Q: A tyrosine on one of the target's helices sits in the middle of this site, with acidic loops nearby. The target is a response regulatory domain-containing protein from Chloroflexota, possibly just one domain of it, and the binder is a nanobody.

Target: MMTKTVQALIIDDDAYNVYVMERFLDKENISYVTIGDTSNLEDELDRCEQIDLVLLDLEMPHKDGYEVIDILKERYGDSVPIVACTVHTAEINRARKIGFSGFIAKPLDMDRFSDQISRILSGEEIWEAR

Starting nanobody: QVQLVESGGGLVQAGGSLRLSCAASGRLTSDYVMGWFRQAPGKERDIVAAISRKNGRTYYADSVKGRFTISRDNAKNTVYLQMNSLKPEDTAVYYCNAYRYDRSSGEYENSWGQGTQVTVSS

Predicted structure:
Amino acid sequence: MMTKTVQALIIDDDAYNVYVMERFLDKENISYVTIGDTSNLEDELDRCEQIDLVLLDLEMPHKDGYEVIDILKERYGDSVPIVACTVHTAEINRARKIGFSGFIAKPLDMDRFSDQISRILSGEEIWEAR
Amino acid sequence: QVQLVESGGGLVQAGGSLRLSCAASGRLTSDYVMGWFRQAPGKERDIVAAISRKNGRTYYADSVKGRFTISRDNAKNTVYLQMNSLKPEDTAVYYCNAYRYDRSSGEYENSWGQGTQVTVSS
Repeated sequence: MMTKTVQALIIDDDAYNVYVMERFLDKENISYVTIGDTSNLEDELDRCEQIDLVLLDLEMPHKDGYEVIDILKERYGDSVPIVACTVHTAEINRARKIGFSGFIAKPLDMDRFSDQISRILSGEEIWEAR
Repeated sequence: QVQLVESGGGLVQAGGSLRLSCAASGRLTSDYVMGWFRQAPGKERDIVAAISRKNGRTYYADSVKGRFTISRDNAKNTVYLQMNSLKPEDTAVYYCNAYRYDRSSGEYENSWGQGTQVTVSS
């Protein structure tokens, strides 16, 4: 099996956060699927065929990121890195204990983001609160 | 359904300043993100700056940080781009963009203006 383009799943209900993340991924030539409303999360996930990493915000109105992680791990197992991307950097230790594969603080920095994503895709866990 | 009209482009010498305006019409709710993009000849359209209508958070491309300032006037449904210390490399068509996630359809709403030319001469 040969995958030509890396695809990210963005789960974040804030239009600004999604807008900026998509621009960063565009510069990395990473394609993406965005879920901004977790009300029908499992139906939305059924439409995703190939996901190589998940970028998940922890604060959302219907299901927060901690409620979503169990659904994602059931669907993708341990083979797809699930990375918390959030302004709530005090949550880093909780995210580690719950089973996230990484943690990236917002606001995102394009120079650091490129390195962070490359390392995540190579199998490294990133735990950066700043 | 948002319509965008840019203004303020023109010819300016290097080191000069311009202020672009983007007037939005239609139903512009607080969940929109407004942005400026530019497309130089032979290049793809790139983000320059963005601002959240909700809380005023801003984003700037590295190439313009410290020189450009995005601002908003929500009462007038207008977004501005103050461009200082202009360089010939800033020559491009500048586009205003309004972006929103439509929760009812699950689709992103993306509205573009027609663009305004900025030319910076050496």

What kind of evidence is there?

A: Every structure and outcome here is a computer prediction of binding, and nothing is measured. That tyrosine is the target's Tyr19, with numbering sequential along each chain rather than by an antibody scheme. Each step makes one mutation in the incumbent, the best nanobody so far.

Q: What does Tyr99Asp do in CDR3?

A: The calculation disfavors it. Tyr99 rests against the target's Tyr19 and hydrogen bonds to its Glu22, while the variant has no reliable docked position. Aspartate probably suffers from losing the ring and bringing negative charge toward Glu22.

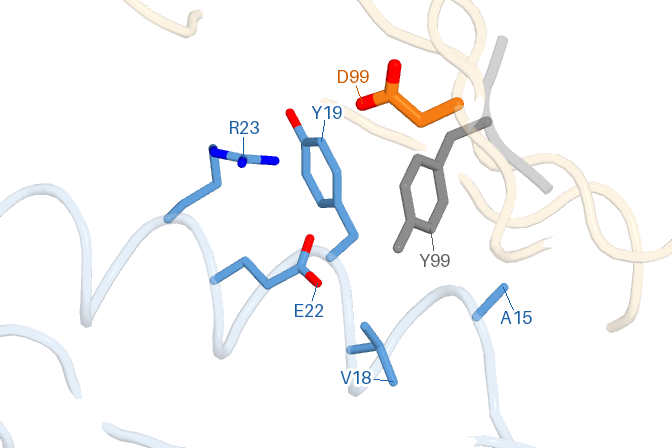
Tyr99Asp, with the old side chain in gray, the new one in orange and target residues, including Tyr19 and Glu22, in blue. Each close-up shows one of several predicted models, with close polar atoms joined by dashes; the discussion ignores those that don't recur across predictions.

Q: And Tyr59Glu, in CDR2?

A: It is disfavored too. Tyr59 covers the target's Tyr16, Val20 and Phe24, and with glutamate the complex becomes uncertain. A charged group seems poorly suited to this hydrophobic patch.

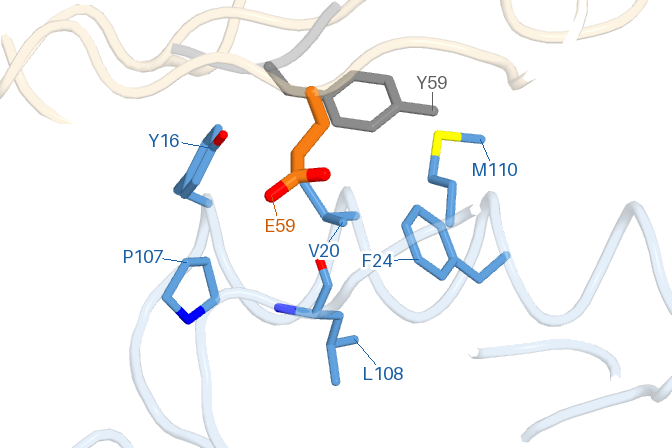
Tyr59Glu beside the target's Tyr16, Val20 and Phe24.

Q: How does Tyr99Ile fare?

A: The calculation disfavors it and finds no convincing placement. Isoleucine is hydrophobic but cannot hydrogen bond to the target's Glu22, so a greasy side chain alone appears insufficient.

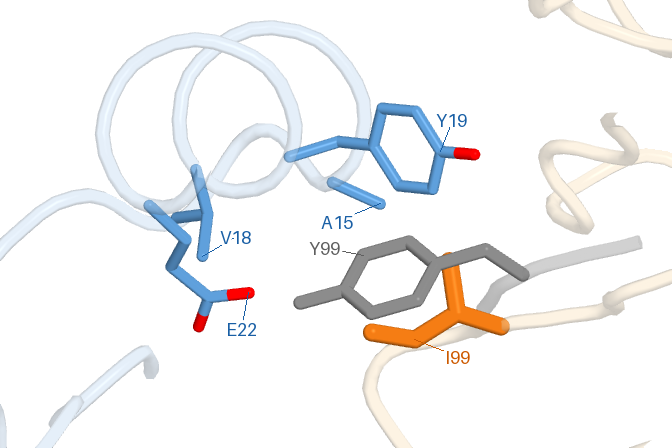
Tyr99Ile near the target's Tyr19 and Glu22.

Q: What about Arg57Asn, in CDR2?

A: The calculation is about neutral, so the incumbent stays. Asparagine keeps arginine's packing against the target's Tyr16 but loses its salt bridge to Asp14 and hydrogen bond to Asn17. Those polar links apparently add little.

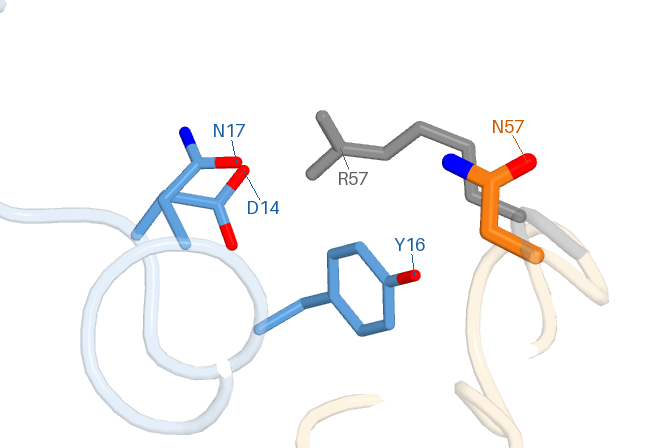
Arg57Asn with the target's Asp14, Tyr16 and Asn17.

Q: What happens with Tyr99Arg?

A: It is disfavored, with no dependable binding arrangement. Arginine could in principle pair with the target's Glu22, but charge does not seem to replace tyrosine's fit against Tyr19.

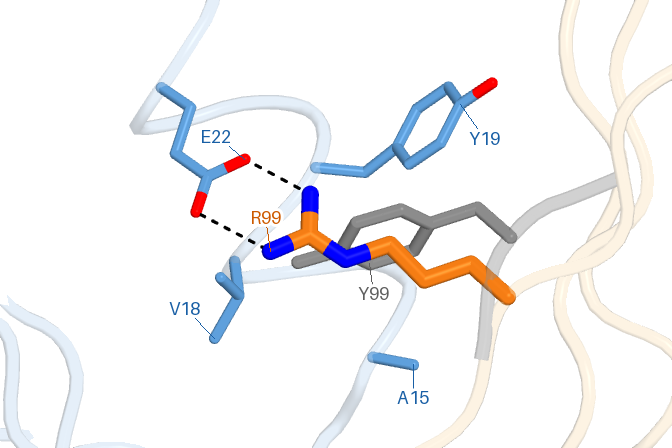
Tyr99Arg beside the target's Tyr19 and Glu22.

Q: And Val33Met, in CDR1?

A: This step is disfavored. Valine nestles among the target's Ala15, Tyr16 and Tyr19, whereas methionine leaves the docking in doubt. The longer side chain may not fit.

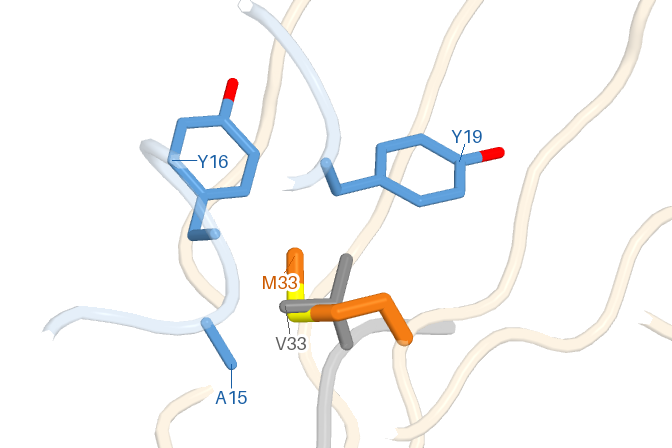
Val33Met among the target's Ala15, Tyr16 and Tyr19.

Q: Where does Tyr99Trp land?

A: The calculation disfavors it, and the complex is again unresolved. Tryptophan is aromatic and can donate a hydrogen bond, but its bulk and geometry may prevent it from meeting the target's Tyr19 and Glu22 as tyrosine does.

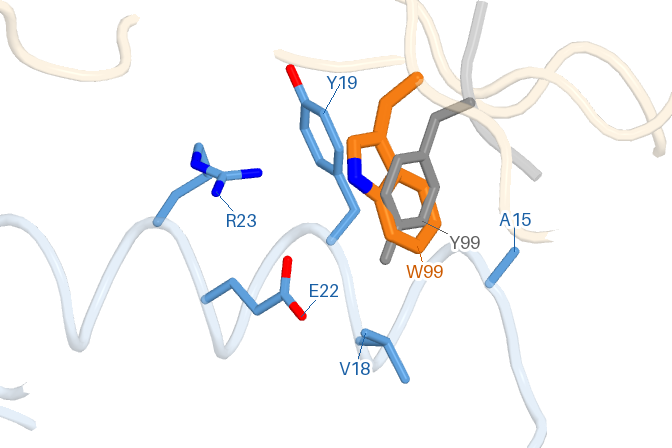
Tyr99Trp near the target's Tyr19, Glu22 and Arg23.

Q: And Tyr99His?

A: It is also disfavored, without a trustworthy placement. Histidine is a polar ring with a shorter reach. Together, these substitutions suggest that the target's Tyr19 and Glu22 suit tyrosine's particular combination of ring, length and hydroxyl.

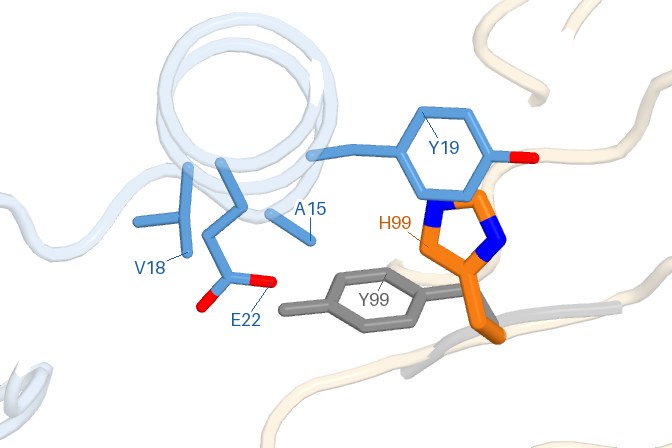
Tyr99His laid onto the earlier design's pose, by the target's Tyr19 and Glu22.

Q: What does reversing a charge with Arg57Glu do?

A: It is neither favored nor disfavored, and the incumbent stands. Like asparagine, glutamate still touches the target's Tyr16 and gives up the links to Asp14 and Asn17. Charge seems to matter little here.

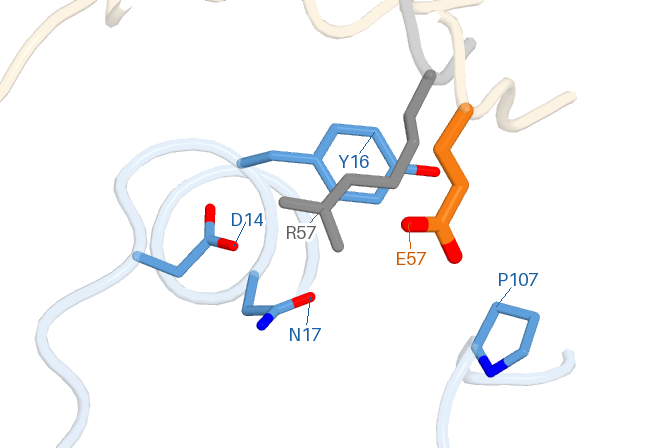
Arg57Glu with the target's Asp14, Tyr16 and Asn17.

Q: How about Ser52Arg, in CDR2?

A: The calculation disfavors it. Serine lies against the target's Tyr16, and the arginine variant has no credible docking. There may be too little room for a long side chain.

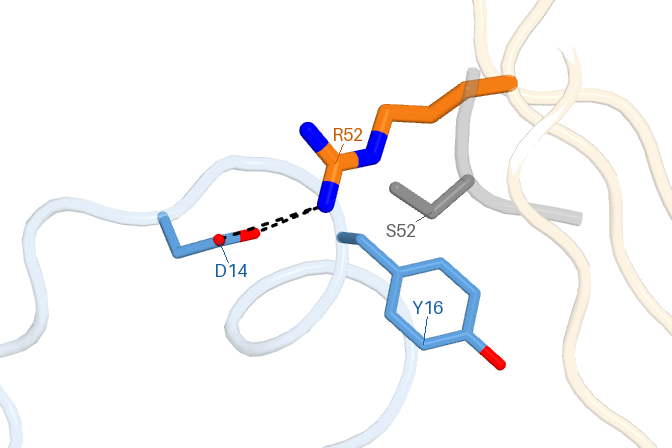
Ser52Arg beside the target's Asp14 and Tyr16.

Q: What comes of Val33Tyr?

A: It is disfavored, and the binder's position becomes uncertain. As with methionine, the likely trouble is crowding where valine fits against the target's Ala15, Tyr16 and Tyr19.

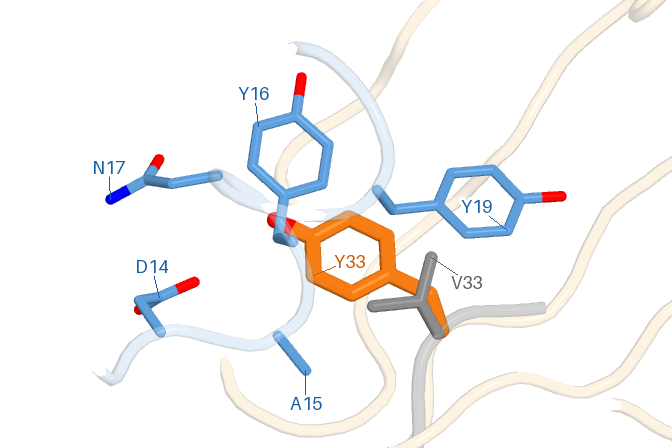
Val33Tyr laid onto the earlier design's pose, among the target's Ala15, Tyr16 and Tyr19.

Q: And Ser52Thr?

A: The calculation disfavors it and yields no reliable complex. Threonine keeps the hydroxyl and adds only a methyl group, which suggests very tight spacing against the target's Tyr16.

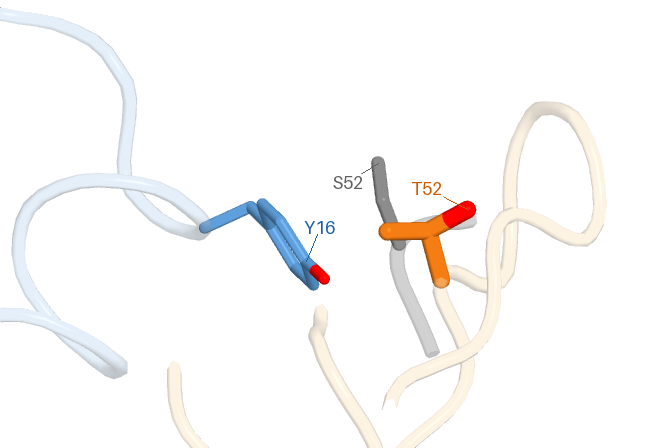
Ser52Thr next to the target's Tyr16.

Q: What about Gly35Asn, in CDR1?

A: It is disfavored. Glycine only grazes the target's Tyr19, yet with asparagine the docking is doubtful. Having no side chain here may be what leaves room for the target's ring.

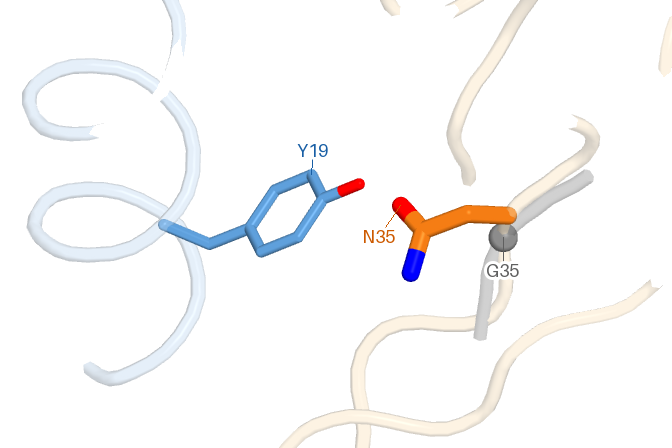
Gly35Asn next to the target's Tyr19.

Q: And Gly35Phe?

A: The calculation disfavors this as well, finding no clear placement. Polar and aromatic replacements fare alike, pointing to a lack of space by the target's Tyr19.

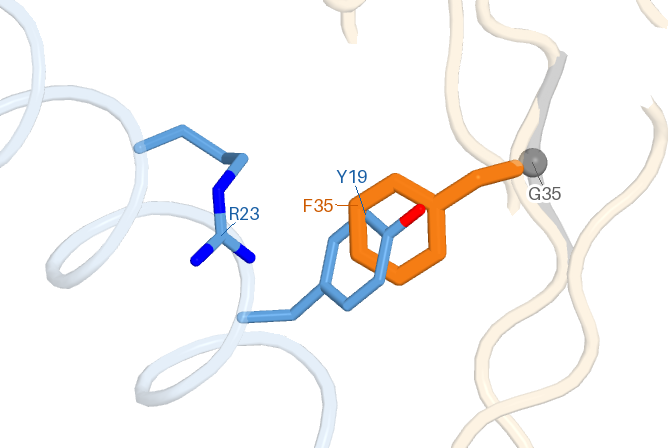
Gly35Phe laid onto the earlier design's pose, near the target's Tyr19 and Arg23.

Q: What does Glu107Arg do in CDR3?

A: It is strongly favored by the calculation and becomes the incumbent. Glutamate has no stable contact with the target, and arginine sits near the target's Arg47, a like charge that does not explain the gain. Elsewhere, the binder's Tyr99 now packs against Glu22, its Tyr101 reaches Asp37, and its Tyr108 hydrogen bonds to the backbone of Asp12. Swapping negative for positive may help CDR3 settle onto this largely acidic surface.

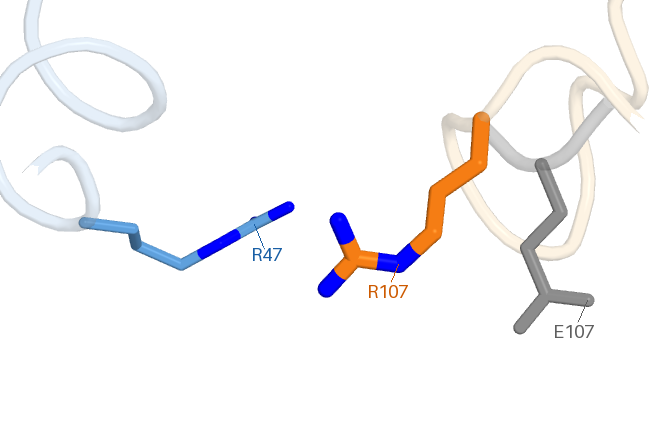
Glu107Arg near the target's Arg47.

Q: With Arg107 in place, what about Tyr101Ile, also in CDR3?

A: The calculation favors it, making it the new incumbent. Isoleucine touches the target's Gly36 and Asp37 just as tyrosine does, so the local contacts offer no explanation. The binder's Asp31 gains a hydrogen bond to the backbone of Ala15, though it nears the like-charged Asp14, and its Tyr59 meets Arg23. The binder's Arg107 moves away from Arg47, while its Arg103 loses a salt bridge to Asp37. The smaller side chain may allow a better overall seating.

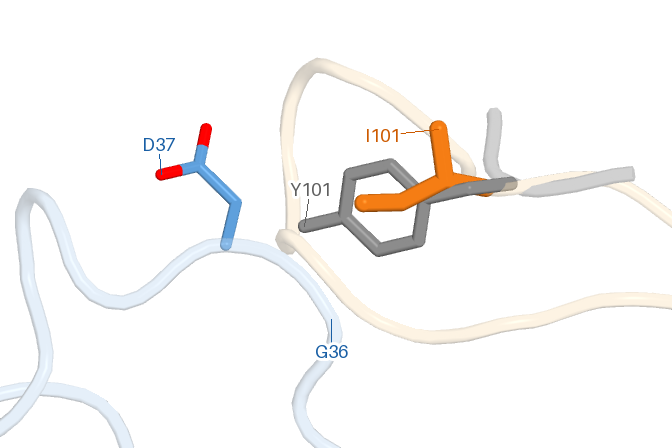
Tyr101Ile against the target's Gly36 and Asp37.

Q: Adding to those mutations, how does Asn110Tyr fare in CDR3?

A: It is favored and takes over as the incumbent. Asparagine makes no lasting contact, whereas tyrosine lies against the target's Tyr19 and hydrogen bonds to Glu22 and Arg23. Its hydroxyl can both donate and accept, which suits these oppositely charged neighbors. The gains appear to outweigh the lost contact between the binder's framework Phe37 and Tyr19.

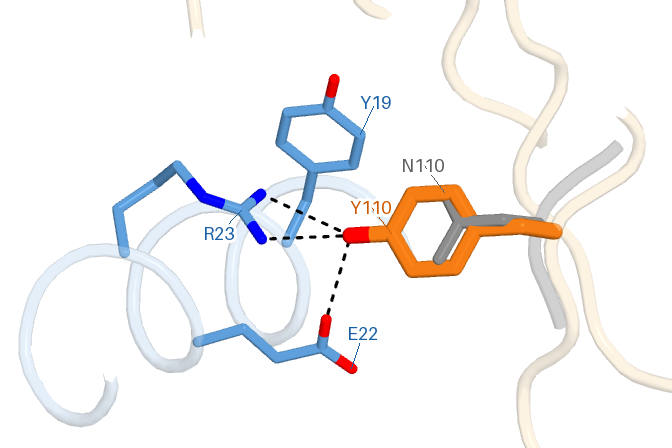
Asn110Tyr with the target's Tyr19, Glu22 and Arg23.

Q: And Tyr110His on that incumbent?

A: The calculation disfavors it, so Tyr110 stays. Histidine keeps the contacts with the target's Tyr19 and Glu22 but loses the hydrogen bond to Arg23. The binder's Phe37 returns to Tyr19, and its Arg107 comes off Thr34. Tyrosine's longer reach is plausibly the advantage.

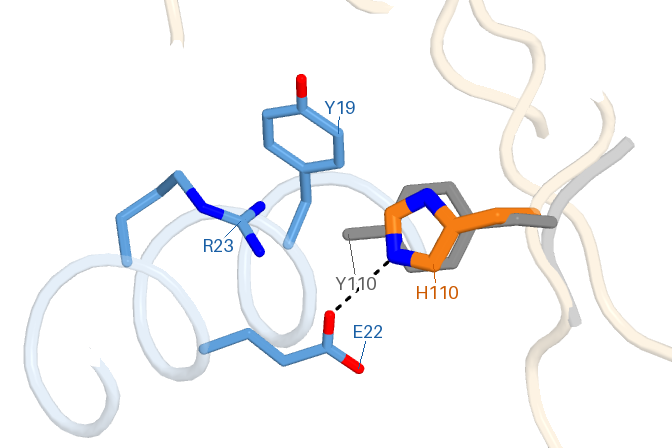
Tyr110His with the target's Tyr19, Glu22 and Arg23.

Q: Which design is best overall?

A: The one carrying Glu107Arg, Tyr101Ile and Asn110Tyr. The calculation strongly favors it over the start and models its interface with confidence.

Final nanobody: QVQLVESGGGLVQAGGSLRLSCAASGRLTSDYVMGWFRQAPGKERDIVAAISRKNGRTYYADSVKGRFTISRDNAKNTVYLQMNSLKPEDTAVYYCNAYRIDRSSGRYEYSWGQGTQVTVSS

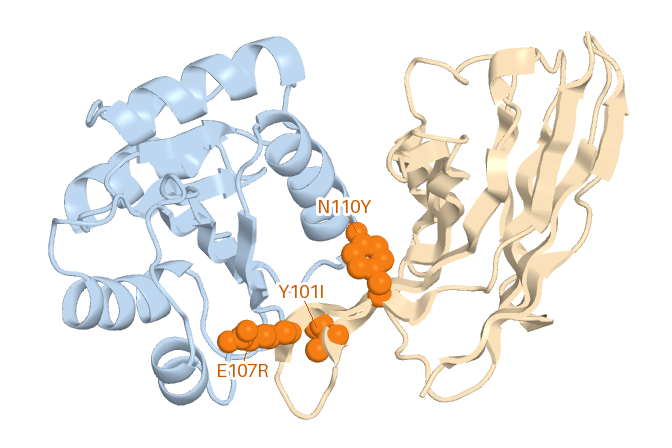
The final complex, with the target in pale blue, the binder in pale orange and the side chains that differ from the start as orange spheres.

Q: So what does this target want from a binder?

A: The predictions favor a close fit around the target's Tyr16 and Tyr19. On the binder, that means tyrosines at 99 and 110 to pack against Tyr19 and hydrogen bond to Glu22, with Tyr110 also reaching Arg23. Tyr59 covers the hydrophobic patch at the target's Tyr16 and Val20, while the binder's Val33, Gly35 and Ser52 are best kept small. Position 57 tolerates a positive, neutral or negative side chain.

Toward the target's acidic loops, the predictions favor isoleucine over tyrosine at binder position 101 and arginine over glutamate at 107. In the final model, Arg107 forms a salt bridge with the target's Glu44, although it again lies near Arg47. The binder's Gly106 and Tyr108 also hydrogen bond to the target's backbone, but no step tests them.

The changes to avoid, by these predictions, are extra bulk at binder positions 33, 35 and 52, negative charge at 59 or 107, and replacing Tyr99 or Tyr110, even with another aromatic ring.